Client: What surface does this nanobody cover?

Consultant: A mostly helical face of a CARD domain-containing protein from Plectus sambesii, with both charged and hydrophobic side chains. Every structure and change in binding here comes from computation, not measurement.

Client: These are the sequences, each numbered straight along its chain, without antibody numbering.

Target: MDEINKRTLQLSTEMLVNDLLLSEAGIYAEMEAIPKINELLNQVEQKEKNESRKAAVEYLLAELQQFSNAAYHIFMDAIEKTGQKDIADKIIKEIRPNAVHLVLQEKKAKSG

Starting nanobody: EVQLVESGGGLVQAGGSLRLSCVASGIILNKWPNAWYRQPPGNERDWVATIFRDRTFYADSVKGRFTVSRDNAKNTLYLQMNSLEPEDTATYYCWDDLRVIWGQGTLVTVSS

Predicted structure:
């Protein structure tokens, strides 16, 4: 996936680990649209059940970075569709602008 | 080809107004977040405003003075800028979140 999308997931990790609801909000059903995601979602569900929601979110965010740009957008849409607007709003207003900023600085330094 | 083209920049006195436009081709702007960023001379690119579905978000520095909007029929993103201040002087960039792309920018200069 694109570096800005990866950076957005990375910067979101602490907040999502603390706040993102998984099975309780029904997010897995919304994420099933992501191509080739089923094995990952099964593993995330097992971690949620057997360990913790926080451990499952951490695992999800680490592995999702290996997926496509479509995976990023379907995940962000799933947060919105499952009624977690406060999380979506924070990503849009705070985290995404910071991710864009940091990646632009990195590209400028390498091009420069 | 996917392209974003900004226009409407220019020289305006403090307290004045401008309306920026961003015309998209090769993509449709009606689903995913679209944003305005700005880069003041000699400074980094800063987030200004985002529109996502029926919601709009603003940087604290522009809230109440700027309005982001979208015209689906014209496939165009707008930024209405009122009560302009010298600190608003920057090159303004249109952003499409789905394709992770920028326009070329349009220069706004606000004189005291």
């Amino acid at each position: 996936m694109d570096e800005i999308n990866k950076r957005t997931l990375q910067l979101s990790t602490e907040m999502l680990v603390n706040d993102l609801l998984l099975s309780e909000a029904g997010i897995y059903a919304e994420m099933e649209a992501i191509p080739k995601i089923n094995e990952l979602l099964n593993q995330v569900e097992q971690k949620e059940k057997n360990e913790s929601r926080k451990a499952a979110v951490e695992y999800l965010l680490a592995e999702l970075q290996q997926f496509s740009n479509a995976a990023y957008h379907i995940f962000m849409d799933a947060i919105e569709k499952t009624g977690q607007k406060d999380i979506a709003d924070k990503i849009i207003k705070e985290i995404r602008p910071n991710a864009v900023h940091l990646v632009l600085q990195e590209k400028k330094a390498k091009s420069g | 080809e996917v392209q974003l083209v900004e226009s409407g920049g220019g020289l305006v006195q403090a307290g004045g107004s401008l309306r920026l436009s961003c015309v998209a081709s090769g993509i449709i702007l009606n689903k995913w977040p679209n944003a305005w960023y700005r880069q003041p001379p000699g400074n980094e690119r800063d987030w200004v405003a985002t529109i996502f579905r029926d919601r709009t978000f603003y940087a604290d520095s522009v809230k109440g003075r700027f309005t982001v909007s979208r015209d689906n029929a014209k496939n165009t993103l707008y930024l209405q800028m009122n009560s302009l201040e010298p600190e608003d002087t920057a090159t303004y960039y249109c952003w499409d979140d789905l394709r992770v792309i920028w326009g070329q920018g349009t220069l706004v200069t606000v004189s005291s």

Call the best design so far the template. In the binder's CDR3, D97 forms a salt bridge with target R96, and L98 rests on target H73. If D97I and L98V were the only differences, would predicted binding stay the same?

Consultant: No, it would fall sharply. The mutant has no reliable docked position. Isoleucine cannot pair with arginine, a plausible cause, but the two mutations can't be judged separately.

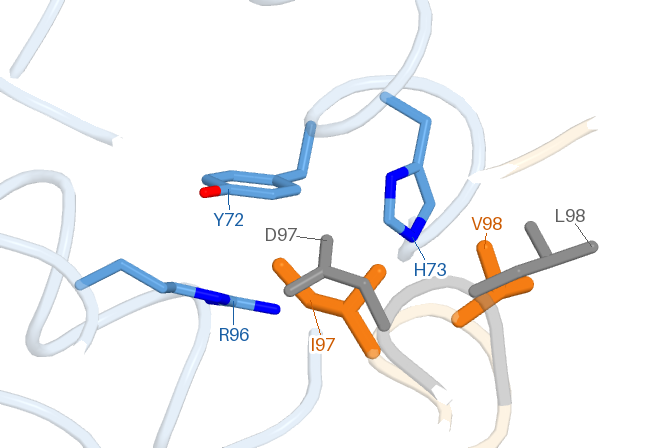
D97I and L98V on the earlier design's pose near target Y72, H73 and R96, with old side chains gray, new ones orange and target residues blue. Only one of the repeated predictions is pictured each time, with dashes for its possible hydrogen bonds; the description keeps to bonds found in a majority of the models.

Client: Binder F57 in CDR2 lies against target D89 and I92, and binder V100 in CDR3 against target D2 and I4. How is a mutant with F57I and V100Y expected to bind?

Consultant: More weakly than the template. I57 touches target I92 and K93, while Y100 keeps the old partners and adds a hydrogen bond to target N5. Binder D60 gains a salt bridge, but binder W32 and R45 lose contacts, so the gains may come with a poorer overall fit.

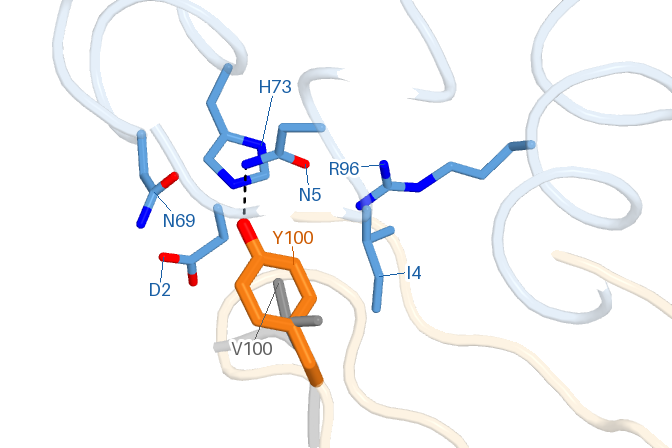
V100Y near target D2, I4 and N5.

Client: Binder R55 in CDR2 forms salt bridges with target E80 and D89, and brushes the like-charged K85. Does R55G, together with L98V beside target H73, improve binding or is it a liability?

Consultant: It's a major predicted liability. G55 has no lasting contact, and V98 only grazes target N69 and H73. Losing an arginine that spans two acids probably hurts, though L98V may contribute.

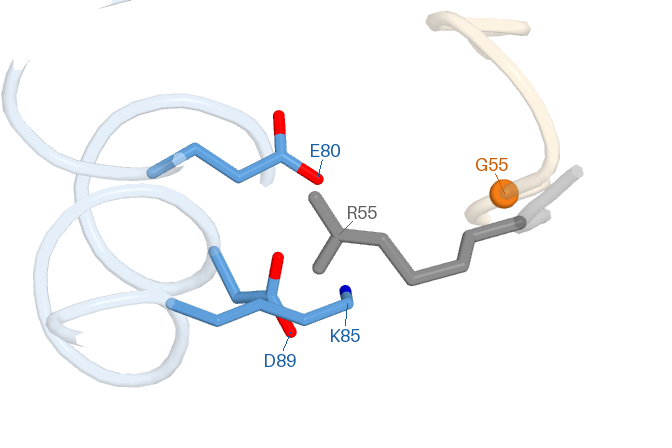
R55G near target E80, K85 and D89.

Client: Binder W32 in CDR1 sits on target H73 and D77, and binder F52 in CDR2 on target I92. Is combining W32F and F52Y harmful or helpful?

Consultant: Helpful, by the prediction, and this becomes the template. F32 keeps target H73. Y52 keeps target I92, reaches E80 and hydrogen-bonds to D77, while binder R53 also settles against target E80. Tyrosine may suit this boundary between oily and acidic surface, but neither mutation can take the credit alone.

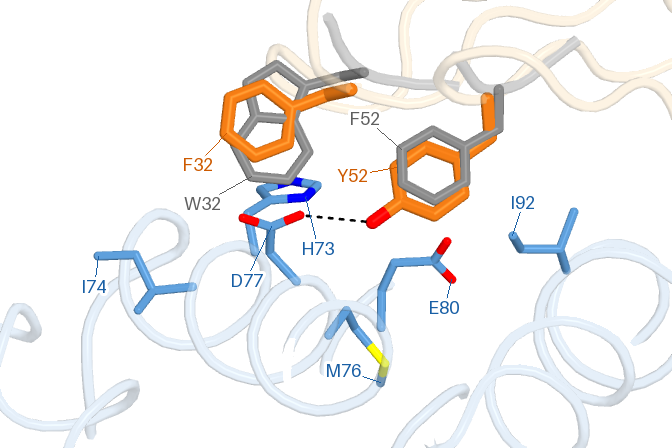
W32F and F52Y near target H73, D77, E80 and I92.

Client: Binder T50 in CDR2 also touches target I92. Is the T50F mutant modelled as a tighter or a looser binder?

Consultant: Much looser. No dependable complex emerges. A ring could suit isoleucine chemically, so I suspect there is too little room for one here.

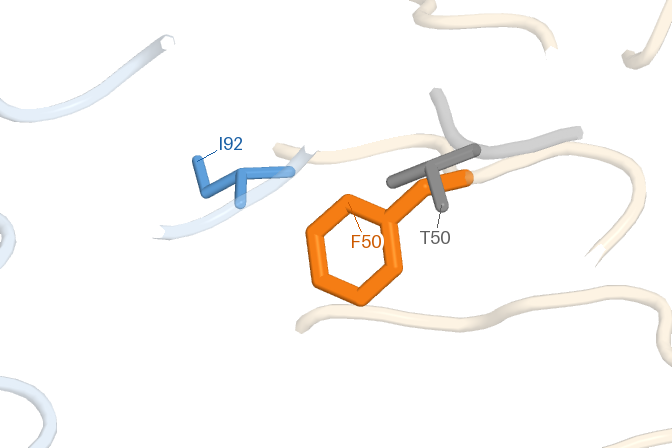
T50F beside target I92.

Client: Binder D97 now pairs with target R96 and touches target H73, including through a backbone hydrogen bond. With D97Y alone, would predicted binding stay the same?

Consultant: No, it would drop steeply. The mutant finds no convincing placement. Tyrosine removes the negative charge and adds bulk, and either could disrupt the pairing with target R96.

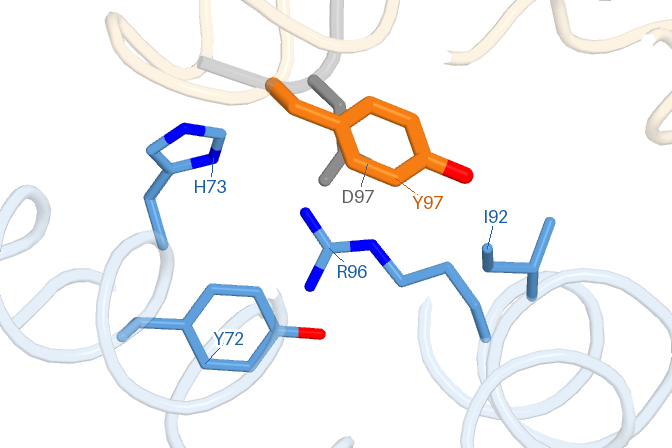
D97Y near target Y72, H73, I92 and R96.

Client: Binder K31 in CDR1 is close to another positive charge, target K81. How is K31R expected to bind?

Consultant: About as the template does, so lysine stays. R31 forms a salt bridge with target D77 but remains near K81. The attraction and repulsion may leave little to gain.

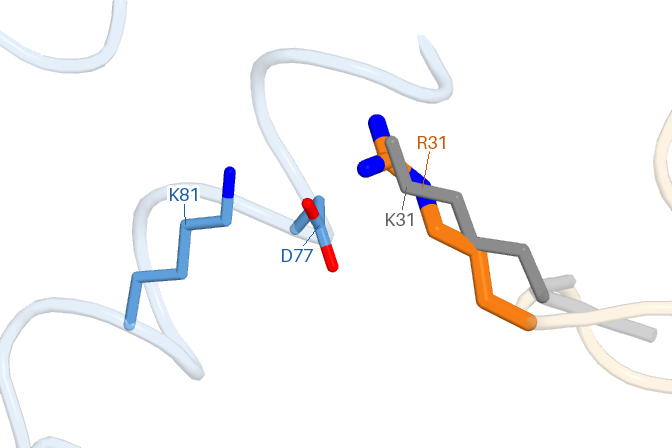
K31R near target D77 and K81.

Client: Binder R55 still bridges target E80 and D89. Is R55Y an improvement or a liability?

Consultant: A large liability in the prediction. Y55 hydrogen-bonds to target E80 and leans on K85, but both of the position's salt bridges vanish. Binder R53 picks up one to target E80, while other contacts loosen. As with glycine, the likely problem is the missing positive charge between two acids.

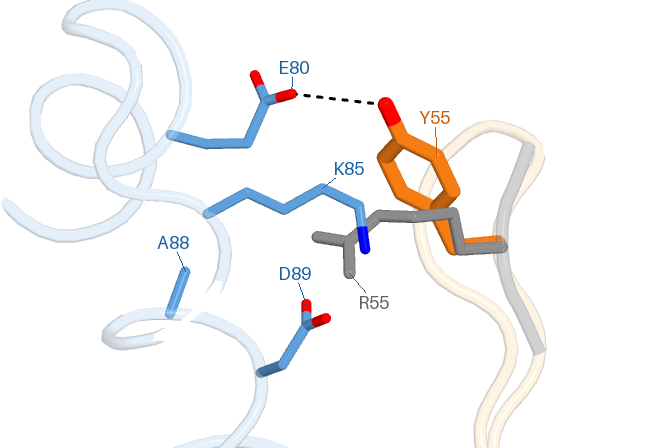
R55Y near target E80, K85, A88 and D89.

Client: Binder R53 in CDR2 pairs with target D77, touches E80 and sits near K81, while binder D97 holds target R96 and H73. Are R53E and D97G together harmful or helpful?

Consultant: Very harmful, as computed. The binding arrangement becomes uncertain. E53 would bring an acid toward acids, and G97 cannot form a salt bridge. Either could be responsible.

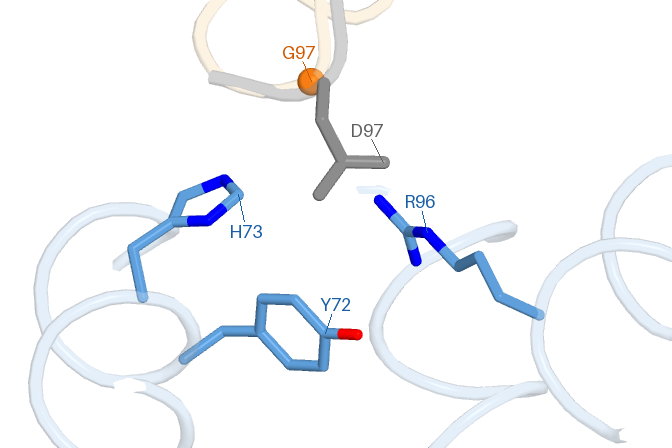
D97G on the earlier design's pose near target Y72, H73 and R96.

Client: Binder V100 touches target D2 and I4. Is V100L predicted to be tighter or looser?

Consultant: Tighter, and it joins W32F and F52Y in the template. L100 touches only target D2, framework W102 regains contact with target L104, and binder D97 packs less against target H73. Leucine may let the neighbors settle better, but these contacts don't clearly explain the gain.

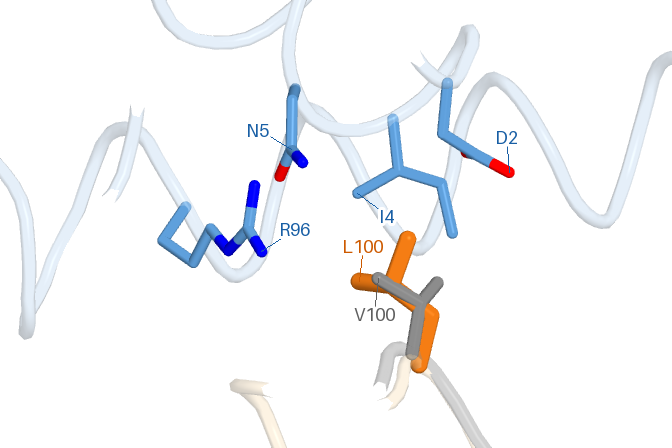
V100L near target D2, I4, N5 and R96.

Client: Binder N34 in CDR1 has no regular contact with the target. With N34T, would predicted binding stay the same?

Consultant: Yes, roughly, and the template stands. T34 doesn't engage the target either, which probably explains the tolerance. Binder E44 and Y52 lose some packing at no evident cost.

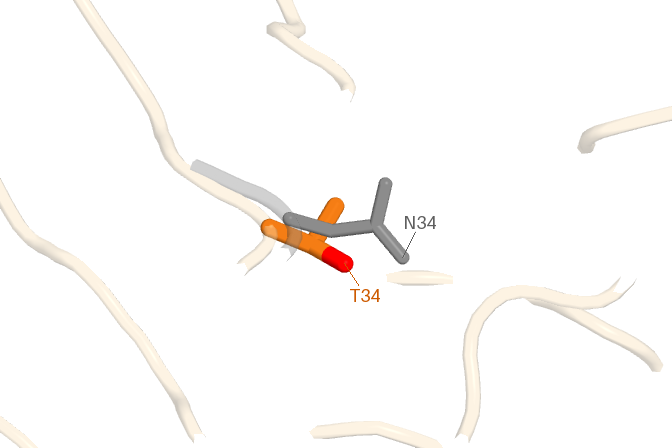
N34T, with no target residue close enough to draw.

Client: Binder T50 touches target I92, and binder F57 now covers target D89, I92 and K93. How is a mutant with T50I and F57M expected to bind?

Consultant: More weakly than the template. I50 keeps target I92, and M57 keeps I92 and K93 but leaves D89. Binder E44, Y52 and W95 also lose packing. A flexible chain may cover this patch less well than a ring, or isoleucine may crowd it.

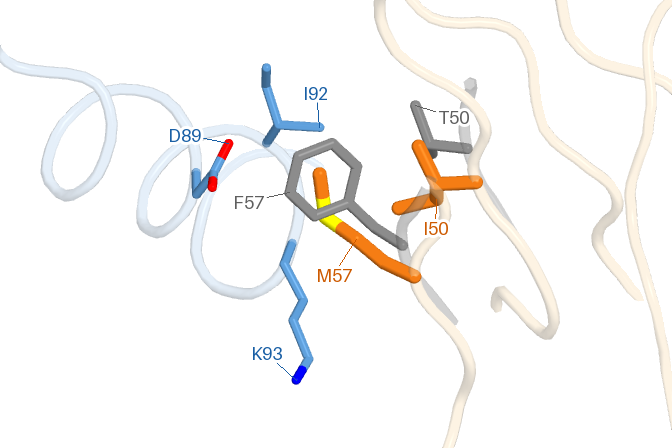
T50I and F57M near target D89, I92 and K93.

Client: Take the same F57 on target D89, I92 and K93, and binder D97, bonded to target R96 and H73. Does F57L with D97Q improve binding or is it a liability?

Consultant: It's a severe predicted liability. L57 keeps all the ring's partners. Q97 keeps the backbone bond to target H73 but offers R96 a hydrogen bond in place of the salt bridge. The lost charge is my main suspect, although F57L and shifts in nearby packing could matter.

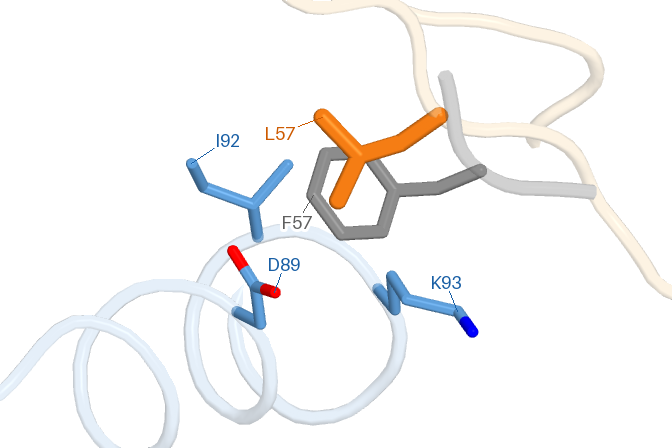
F57L near target D89, I92 and K93.

Client: With binder D97 paired to target R96, and both it and binder L98 touching target H73, are D97N and L98Y together harmful or helpful?

Consultant: Harmful, by the prediction. Y98 still lies on target H73, while N97 loses its bond to that residue and hydrogen-bonds to target R96. Asparagine has nearly aspartate's shape, so this again suggests that charge matters, though L98Y clouds the comparison.

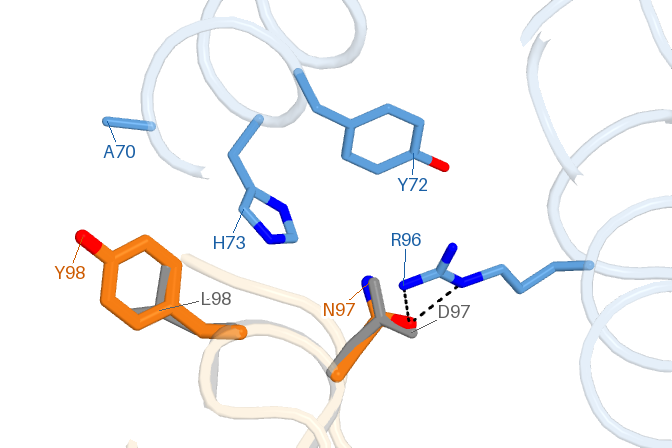
D97N and L98Y near target Y72, H73 and R96.

Client: Binder R53 forms a salt bridge with target D77 and rests on E80. Is R53Q modelled as tighter or looser?

Consultant: Neither; predicted affinity about matches the template, which keeps arginine. Q53 only skims target D77 and E80. This salt bridge seems dispensable, perhaps because water competes for it.

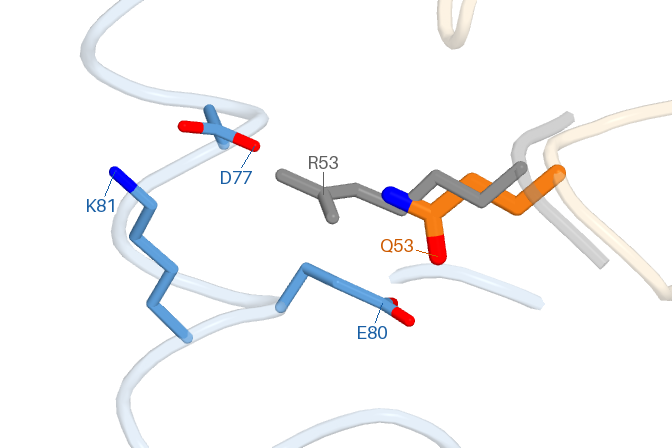
R53Q near target D77, E80 and K81.

Client: Binder D97 has its salt bridge to target R96 and backbone bond to target H73. With D97R, would predicted binding stay the same?

Consultant: No, it would decrease greatly. The nanobody docks differently, with R97 pairing with target E24 and touching A25, T82 and G83. Facing one arginine with another probably disfavors the original arrangement.

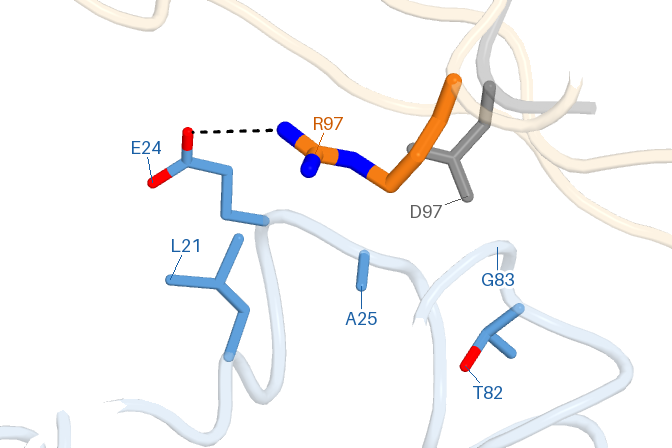
D97R near target E24, A25, T82 and G83, with the earlier binder laid onto the mutant's pose.

Client: Binder I28 in CDR1 makes no sustained target contact. How is I28T expected to bind?

Consultant: Much as the template does, so it isn't kept. T28 also stays clear of the target, presumably leaving its added polarity little to affect.

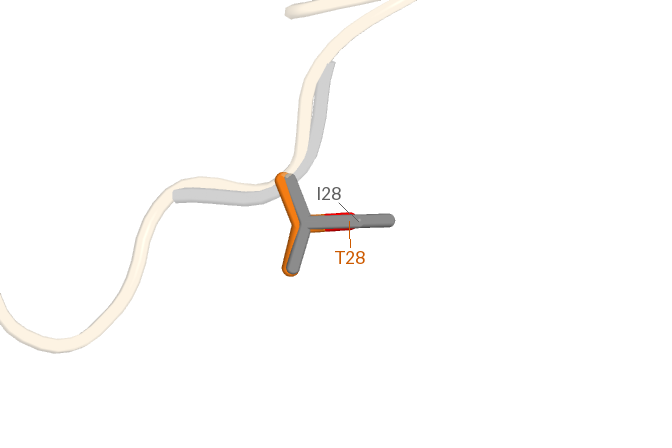
I28T, with no target residue within drawing range.

Client: Binder F32 and L98 both rest on target H73. Does F32E with L98N improve binding or is it a liability?

Consultant: Neither; it's predicted to be about neutral, and the template stays. E32 touches and hydrogen-bonds to target H73, while N98 hardly reaches it. Binder Y52 loses packing on target E80, and binder D97 its backbone bond. The histidine seems to accept polar neighbors, though opposing effects could be cancelling.

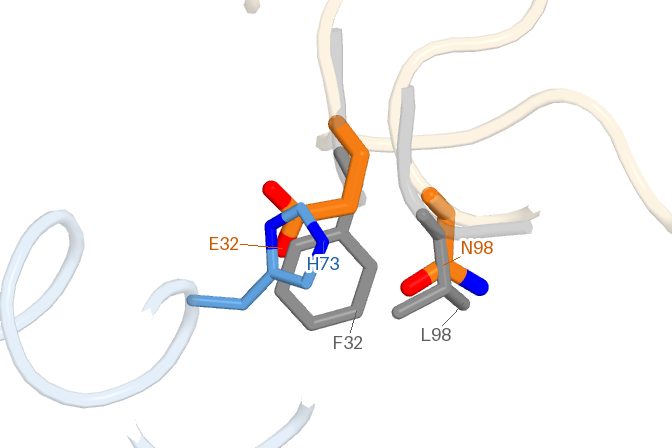
F32E and L98N beside target H73.

Client: Which design comes out best overall?

Consultant: The one carrying W32F, F52Y and V100L. It is predicted to bind better than the starting nanobody, with a confidently modelled interface.

Its sequence is: EVQLVESGGGLVQAGGSLRLSCVASGIILNKFPNAWYRQPPGNERDWVATIYRDRTFYADSVKGRFTVSRDNAKNTLYLQMNSLEPEDTATYYCWDDLRLIWGQGTLVTVSS

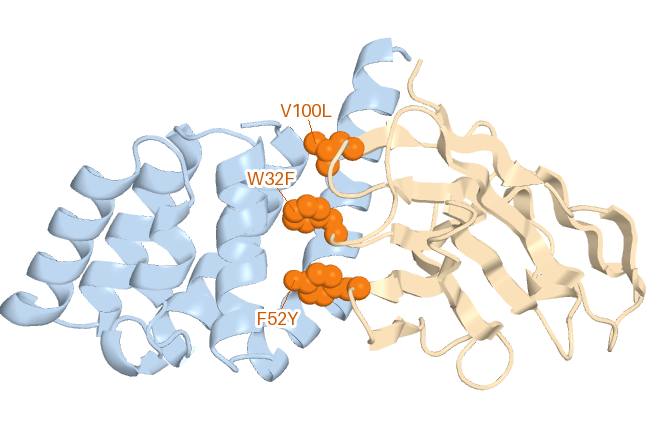
The whole final complex, with the target pale blue, the binder pale orange and side chains that differ from the start as orange spheres.

Client: So what does this target want from a binder?

Consultant: The predictions most strongly favor two charge pairings: binder D97 against target R96, and binder R55 between target E80 and D89. Every mutant replacing either fares worse, even when hydrogen bonds remain.

Around target I92, they favor a small T50 and aromatic rings at binder positions 52 and 57, although the evidence for the rings comes from paired mutations. Y52 does well alongside F32, but its hydrogen bond to target D77 doesn't persist in the final model. Near target D2, leucine is preferred to valine at binder position 100.

The binder's framework supplies further contacts, untested by mutation: W47 on target K93 and P97, Y37, R45 and W102 on the target's V100 and L104 patch, and E44 on target H101 and Q105. Binder positions 28 and 34 tolerate threonine, 31 arginine and 53 glutamine, while 32 and 98 accept a polar pair.

What the predictions disfavor is a bulky ring at binder position 50, an uncharged replacement at 55, and removing or reversing the charge at 97.